# Reading a minibinder's interface with a TIGR02444 family protein

The surface covered by this 74-residue minibinder was mostly helical, with exposed aromatic side chains among many charged ones. It belonged to a TIGR02444 family protein from Parvibaculum, possibly a single domain of it.

Target sequence: MEHDAMNEANRFRTFSSSYYGRPGVEHALLTLQDEHGLEVNLVLLCLFAASEGYPAFGEEAFGTFGRIAGRWSHEAVEPLRRARRGLKTMLPDEAAAALREKVKALELDAEFAMQDALEAALRAQGAPGSDAAGARGTALHNLQAYLADKGMALGATREGLFHLLLDAAFGAR

Starting binder: MRKVTKEDVEEFFIIQERLAKLMSPENREKYRKIREKLREDLERNGPSKELFELAQSVLNEMYLTVRSERNDDR

Folding the sequences together gives this model.
Amino acid sequence: MEHDAMNEANRFRTFSSSYYGRPGVEHALLTLQDEHGLEVNLVLLCLFAASEGYPAFGEEAFGTFGRIAGRWSHEAVEPLRRARRGLKTMLPDEAAAALREKVKALELDAEFAMQDALEAALRAQGAPGSDAAGARGTALHNLQAYLADKGMALGATREGLFHLLLDAAFGAR
Amino acid sequence: MRKVTKEDVEEFFIIQERLAKLMSPENREKYRKIREKLREDLERNGPSKELFELAQSVLNEMYLTVRSERNDDR
């Protein structure tokens, strides 16, 4: 009898879904995406891994996570998004509307597939260990490592957005 | 997973309500109807693993719908 893999494999989806609606989170994530070029799912992974007790990310972690996220984005999410946007210009044509709903569903499936792949890669690094550093500190480290991987300085604006996200995830200091 | 309680399922309803506030009126109404059926199931049949997983699945769908709506205008 196989173990219930859903509890092990779907934790990231549930974290993301539960977290996103918290005050200020959507705005901060969209600002980081639109104005700073960050992948929302990689930002969420930084927070999720810390919340689960995983140790802070090493230097090579974003080589792996970035490649996975980049591939899913390039090969599936962005093409489907482009098709969805194109079909919107044909509305209210009924065939275009019906097709657009199918494309929208596939785009969502691709987003979750990216999250599943990132979660699998995280688990491949090992099981979560004892949290010798607080989860907030680990998440901040992970976010800073993500910026470093992209060759970006922290800066006051990004630091403020990160602390809003950390407060929403772990409580204010 | 430990035994599912009524409170476990109701926690998903609270989170779903937060996400619904981020949705377009059209999707908010769609998910209001879906959530009403989930709440009726909870009241009629009590908590279960199946209802917990369904409420979680609806939450996940709502999350991606909100994200898709934001990306729709970008």
């Amino acid at each position: 009898m196989e173990h219930d893999a859903m509890n092990e494999a779907n934790r990231f989806r549930t974290f993301s879904s539960s977290y996103y609606g918290r005050p200020g989170v959507e705005h901060a994530l969209l600002t980081l995406q639109d104005e700073h070029g960050l992948e929302v799912n990689l930002v969420l992974l930084c927070l999720f891994a810390a919340s689960e007790g995983y140790p802070a990310f090493g230097e090579e972690a974003f080589g792996t996570f970035g490649r996975i996220a980049g591939r899913w984005s390039h090969e599936a999410v962005e093409p489907l998004r482009r098709a969805r946007r194109g079909l919107k210009t044909m509305l209210p044509d009924e065939a275009a509307a019906a097709l657009r709903e199918k494309v929208k569903a596939l785009e969502l499936d691709a987003e979750f597939a990216m999250q599943d792949a990132l979660e699998a890669a995280l688990r491949a690094q090992g099981a979560p260990g004892s949290d010798a550093a607080g989860a907030r500190g680990t998440a901040l480290h992970n976010l800073q490592a993500y910026l470093a991987d992209k060759g970006m300085a922290l800066g006051a604006t990004r630091e403020g957005l990160f602390h809003l996200l950390l407060d929403a995830a772990f409580g204010a200091r | 997973m430990r035994k599912v309680t009524k409170e476990d399922v109701e926690e998903f309803f609270i989170i779903q309500e937060r996400l619904a506030k981020l949705m377009s009126p059209e999707n908010r109404e769609k998910y209001r109807k879906i959530r009403e059926k989930l709440r009726e199931d909870l009241e009629r049949n009590g908590p279960s693993k199946e209802l917990f997983e369904l409420a979680q699945s609806v939450l996940n769908e709502m999350y991606l719908t909100v994200r898709s709506e934001r990306n729709d205008d970008r």

All structures and outcomes here came from a prediction model rather than from measurement, and real binding may differ.

Initially, the binder's helix 3 lay across target S17, Y20 and F112, with helix 1 alongside. Binder R67, R70, D72 and R74 formed salt bridges with target E111, E26, R100 and D34, respectively. Each step made substitutions in the working design, the best binder so far, and was compared with it.

## Step 1

L19→Q + D72→E + R74→Q in the binder was predicted to disfavor binding. The longer E72 reached target R84 and K88 as well as R100, and Q19 hydrogen-bonded to the backbone of target G21. However, neutral Q74 gave up arginine's contacts, including the bridge to target D34, and binder Y63 left target F112. These losses may have outweighed the gains.

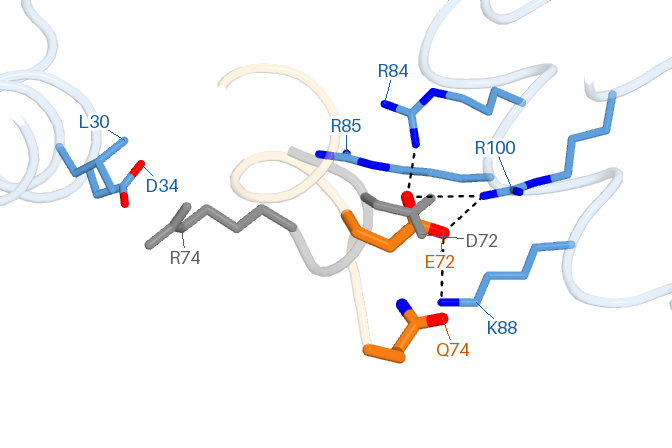
D72→E and R74→Q near target D34, R84, K88 and R100, with old side chains gray, new ones orange and target residues blue. In every panel, a dashed line is a polar contact in that particular model; the text counts only contacts that most of the models share.

## Step 2

Against the working design, M1→D + L19→I + L22→T was predicted to be far worse. Binder L22 had rested on target Y20, and L19 had grazed it. Branching near the backbone suits helices less well than leucine does, but the model could not place this binder reliably, so the cause remained uncertain.

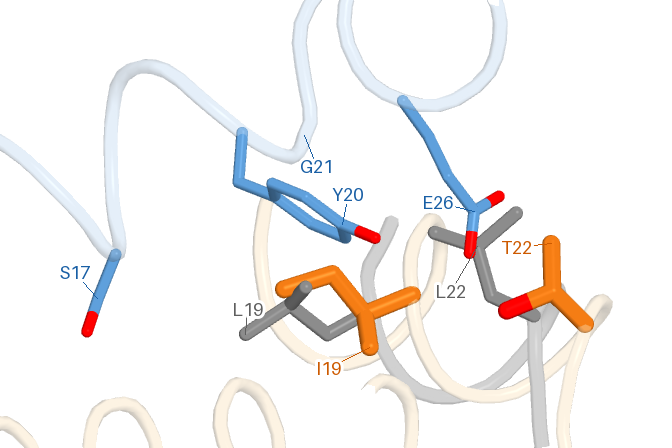
L19→I and L22→T near target S17, Y20, G21 and E26.

## Step 3

For M1→G, the computed verdict was worsened binding. Neither residue held the target at the binder's tip, so local contacts offered no explanation. Farther away, binder Y63 again lost target F112.

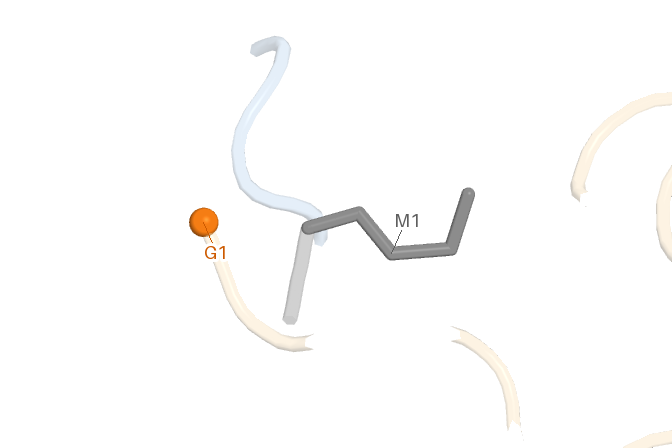
M1→G, with the old binder overlaid on the new pose and no target residue close enough to draw.

## Step 4

With L22→N + R67→H + R74→K, the binder was expected to bind much less strongly. The original side chains had packed against target Y20 and paired with target E111 and D34. Histidine is shorter than arginine and mostly uncharged, but without a trustworthy pose no single substitution could be blamed.

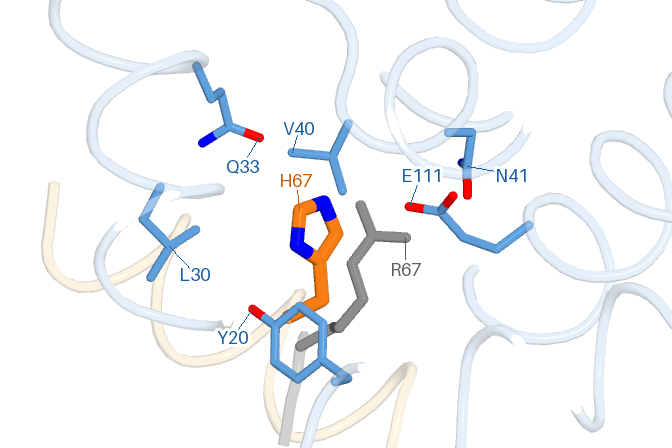
R67→H near target Y20, Q33, N41 and E111.

## Step 5

R18→Q + N60→Y + N71→D amounted to a roughly neutral change in predicted binding. Q18 removed a like-charge pairing with target R22, Y60 moved its hydrogen bond from target S17 to T14, and D71 bridged to target R84 and R85. Despite this plausible chemistry, the starting binder remained the working design.

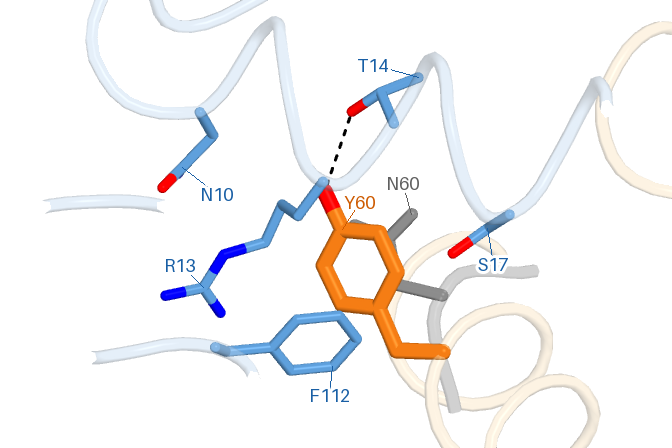
N60→Y near target R13, T14, S17 and F112.

## Step 6

M1→G + N60→F + N71→W was predicted to favor binding. F60 traded asparagine's hydrogen bond for broader packing across target R13, T14, S17 and F112. Where N71 had only brushed target R84, W71 lay against target Q33 and R81. Since M1→G had fared worse alone, the rings were the likelier contributors, though neither was isolated. All three were carried forward.

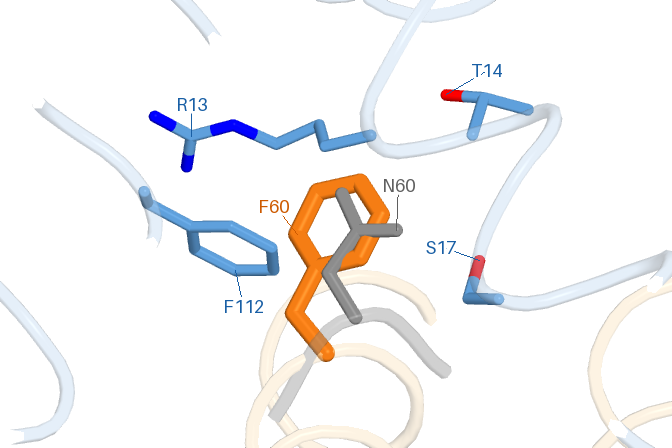
N60→F near target R13, T14, S17 and F112.

## Step 7

Compared with the working design, F12→L was computed to be better, and it was kept. Neither side chain had lasting contact from this helix 1 position. Binder R67 gained a hydrogen bond to target N41, suggesting an indirect effect.

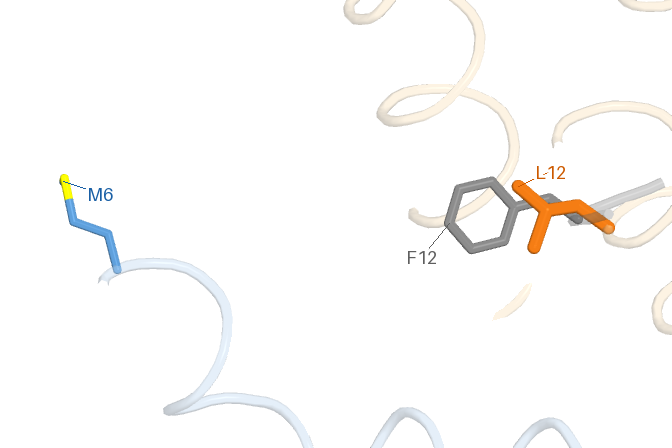
F12→L near target M6.

## Step 8

For I15→G + R18→G + L64→K, the predicted verdict was improved binding. In helix 3, K64 retained leucine's packing on target L108 and F112, added A105, and formed a salt bridge with target D109. Lysine's hydrocarbon stem and charged tip suit a greasy patch bordered by an acid.

The glycines loosened helix 1's contact with target S18 and G21 and removed a positive charge near target R22. The pose also shifted, so credit could not be divided. This became the working design.

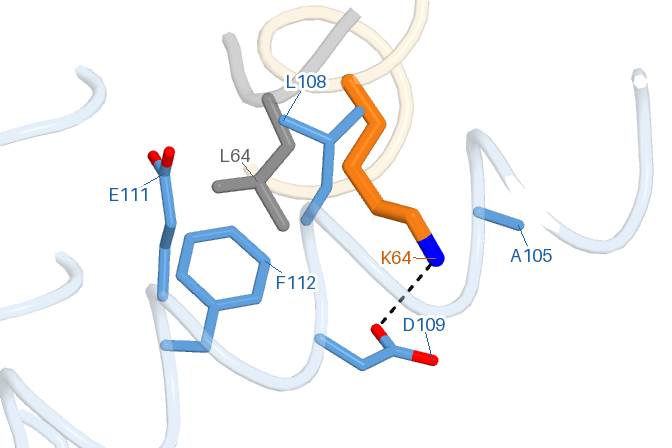
L64→K near target A105, L108, D109 and F112.

## Step 9

With K3→P + E11→D + M23→L, the binder was expected to bind about as strongly. None of these positions engaged the target steadily before or after, and the working design stayed unchanged.

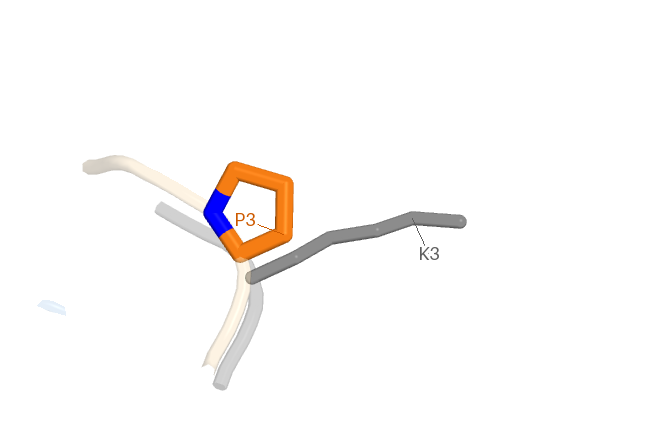
K3→P, with no target residue near enough to draw.

## Step 10

R2→H + G15→E + F52→N counted as a predicted downgrade. E15 hydrogen-bonded to target S18, but H2 and N52 lost faint contacts with target M6, and binder Q56, L59 and F60 all let go of target T14. That retreat may have cost more than the new bond supplied.

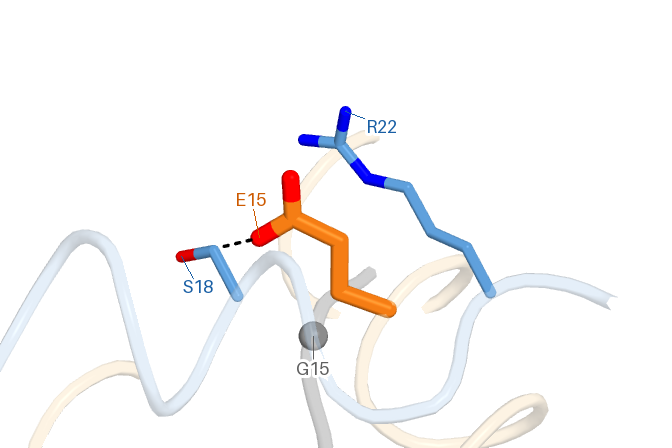
G15→E near target S18 and R22.

## Step 11

R70→Y had little predicted influence on binding and was not adopted. Tyrosine exchanged the helix 3 salt bridge with target E26 for packing against target L30, so either kind of contact apparently served here.

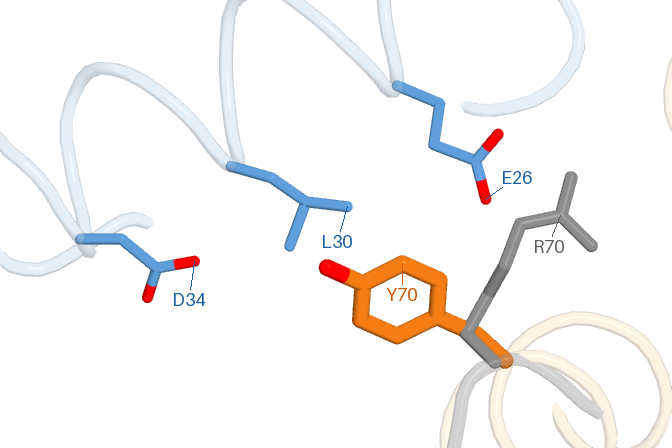
R70→Y near target E26, L30 and D34.

## Step 12

Beside the working design, M23→L alone was computed to be about equivalent. This binder loop position made no steady contact with either side chain, and methionine stayed.

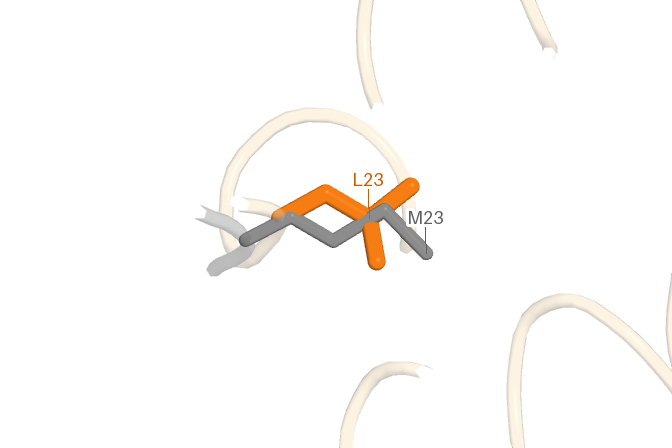
M23→L, with no target residue within drawing range.

## Step 13

For V4→M + L59→N + W71→L, the modelled verdict was worsened binding. M4 lost valine's light touch on target M6. By now W71 sat against target R84, K104, E107 and L108, and leucine preserved those contacts. Polar N59, however, only skimmed target S17 and S18 and lost T14, making it the leading suspect, though an unproven one.

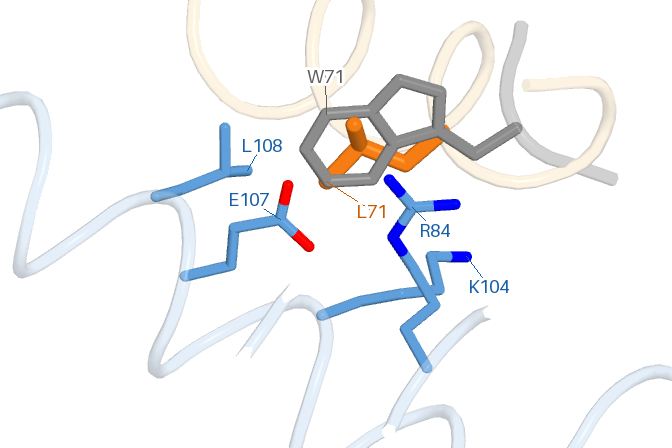
W71→L near target R84, K104, E107 and L108.

## Step 14

With K3→P alone, the binder was expected to bind about as strongly, and lysine stayed. The loop position remained clear of the target. Binder R74 lost its bridge to target D34, which suggested that this bridge was dispensable.

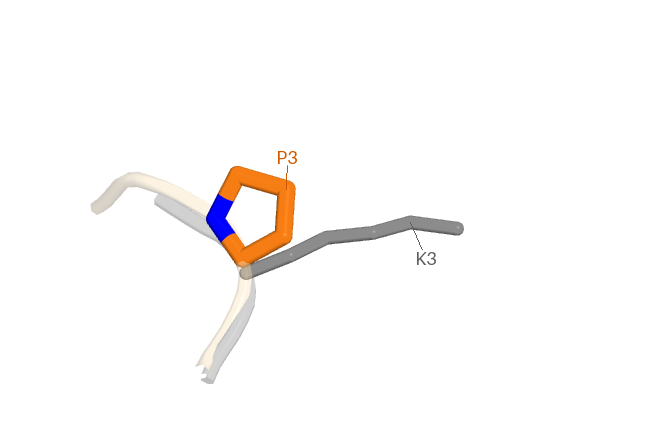
K3→P, with no target residue close enough to show.

## Step 15

G18→S + Q56→Y + R74→Y was a large predicted downgrade. S18 settled against target G21, but Y56 replaced a hydrogen bond to target T14 with packing, while binder L59 and F60 lost T14. Y74 gave up the bridge to target D34. Given step 14, disruption around T14 seemed the likelier cause, perhaps through crowding by the ring.

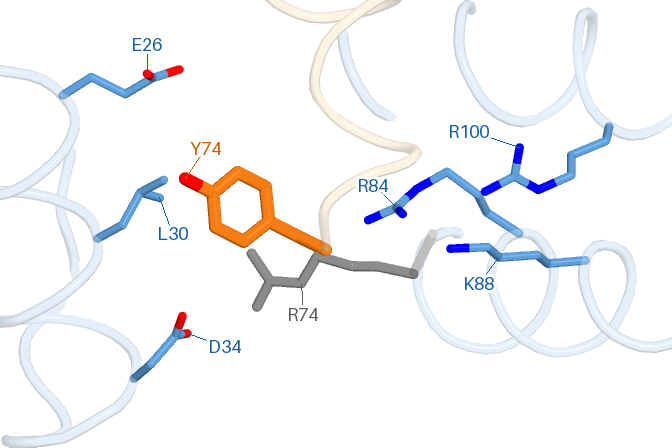
R74→Y near target D34, R84, K88 and R100.

## Step 16

F60→Y was predicted to leave binding about unchanged and was not retained. The ring kept its contacts with target R13, T14, S17 and F112, and the hydroxyl's added hydrogen bond to T14 brought no evident benefit.

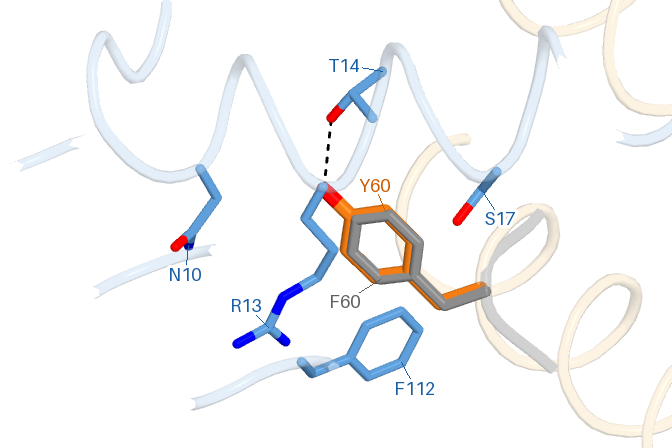
F60→Y near target R13, T14, S17 and F112.

## Step 17

Relative to the working design, R67→T was computed to be about equivalent, so arginine stayed. Threonine lost the salt bridge to target E111 but still packed against target Y20 and L108. Binder W71 gained contact with Y20, possibly compensating.

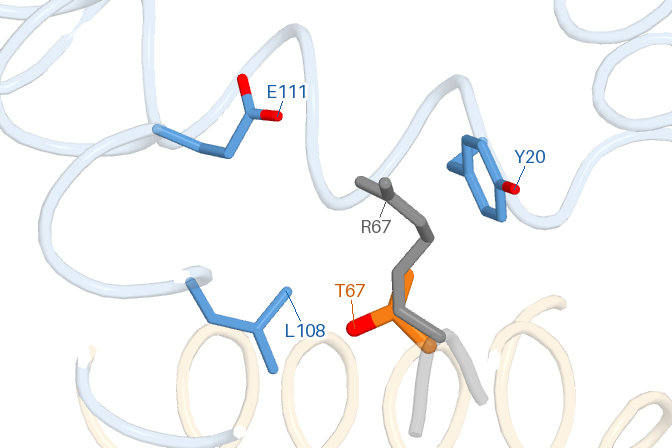
R67→T near target Y20, L108 and E111.

## What the target wants from a binder

The best design came from step 8 and carried M1→G + F12→L + I15→G + R18→G + N60→F + L64→K + N71→W. It was predicted to bind far better than the starting binder, with a confidently modelled interface.

Final binder: GRKVTKEDVEELFIGQEGLAKLMSPENREKYRKIREKLREDLERNGPSKELFELAQSVLFEMYKTVRSERWDDR

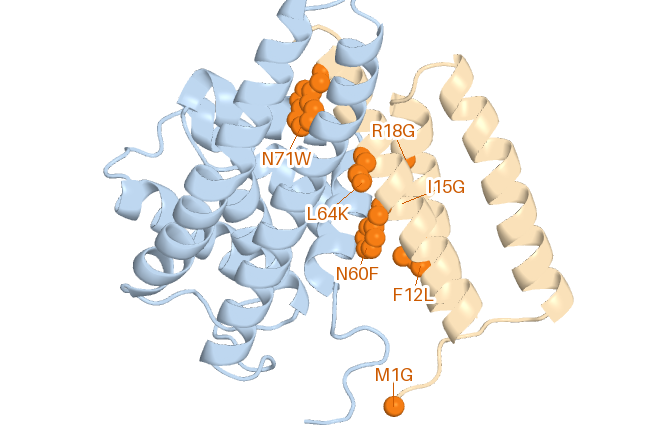
The final complex, with the target pale blue, the binder pale orange and side chains that differ from the start as orange spheres.

The predictions favored an interface carried by the binder's helix 3. Around target T14 and S17, they favored hydrogen-bonding Q56, nonpolar L59 and either phenylalanine or tyrosine at binder position 60. Binder L19, Y63 and V66 covered target Y20, although the last two were never varied. Binder K64 offered packing and a positive charge beside target L108 and D109, while W71 supplied a broad nonpolar face near target K104 and L108. Binder positions 67 and 70 tolerated uncharged replacements that still packed.

The predictions argued against combinations that pulled helix 3 off target T14. Replacing binder L22 or R74 also called for caution, since every such variant fared worse, though always with other substitutions present. Extra hydrogen bonds and salt bridges did not reliably help, so the predictions favored preserving the central packing before adding polar contacts.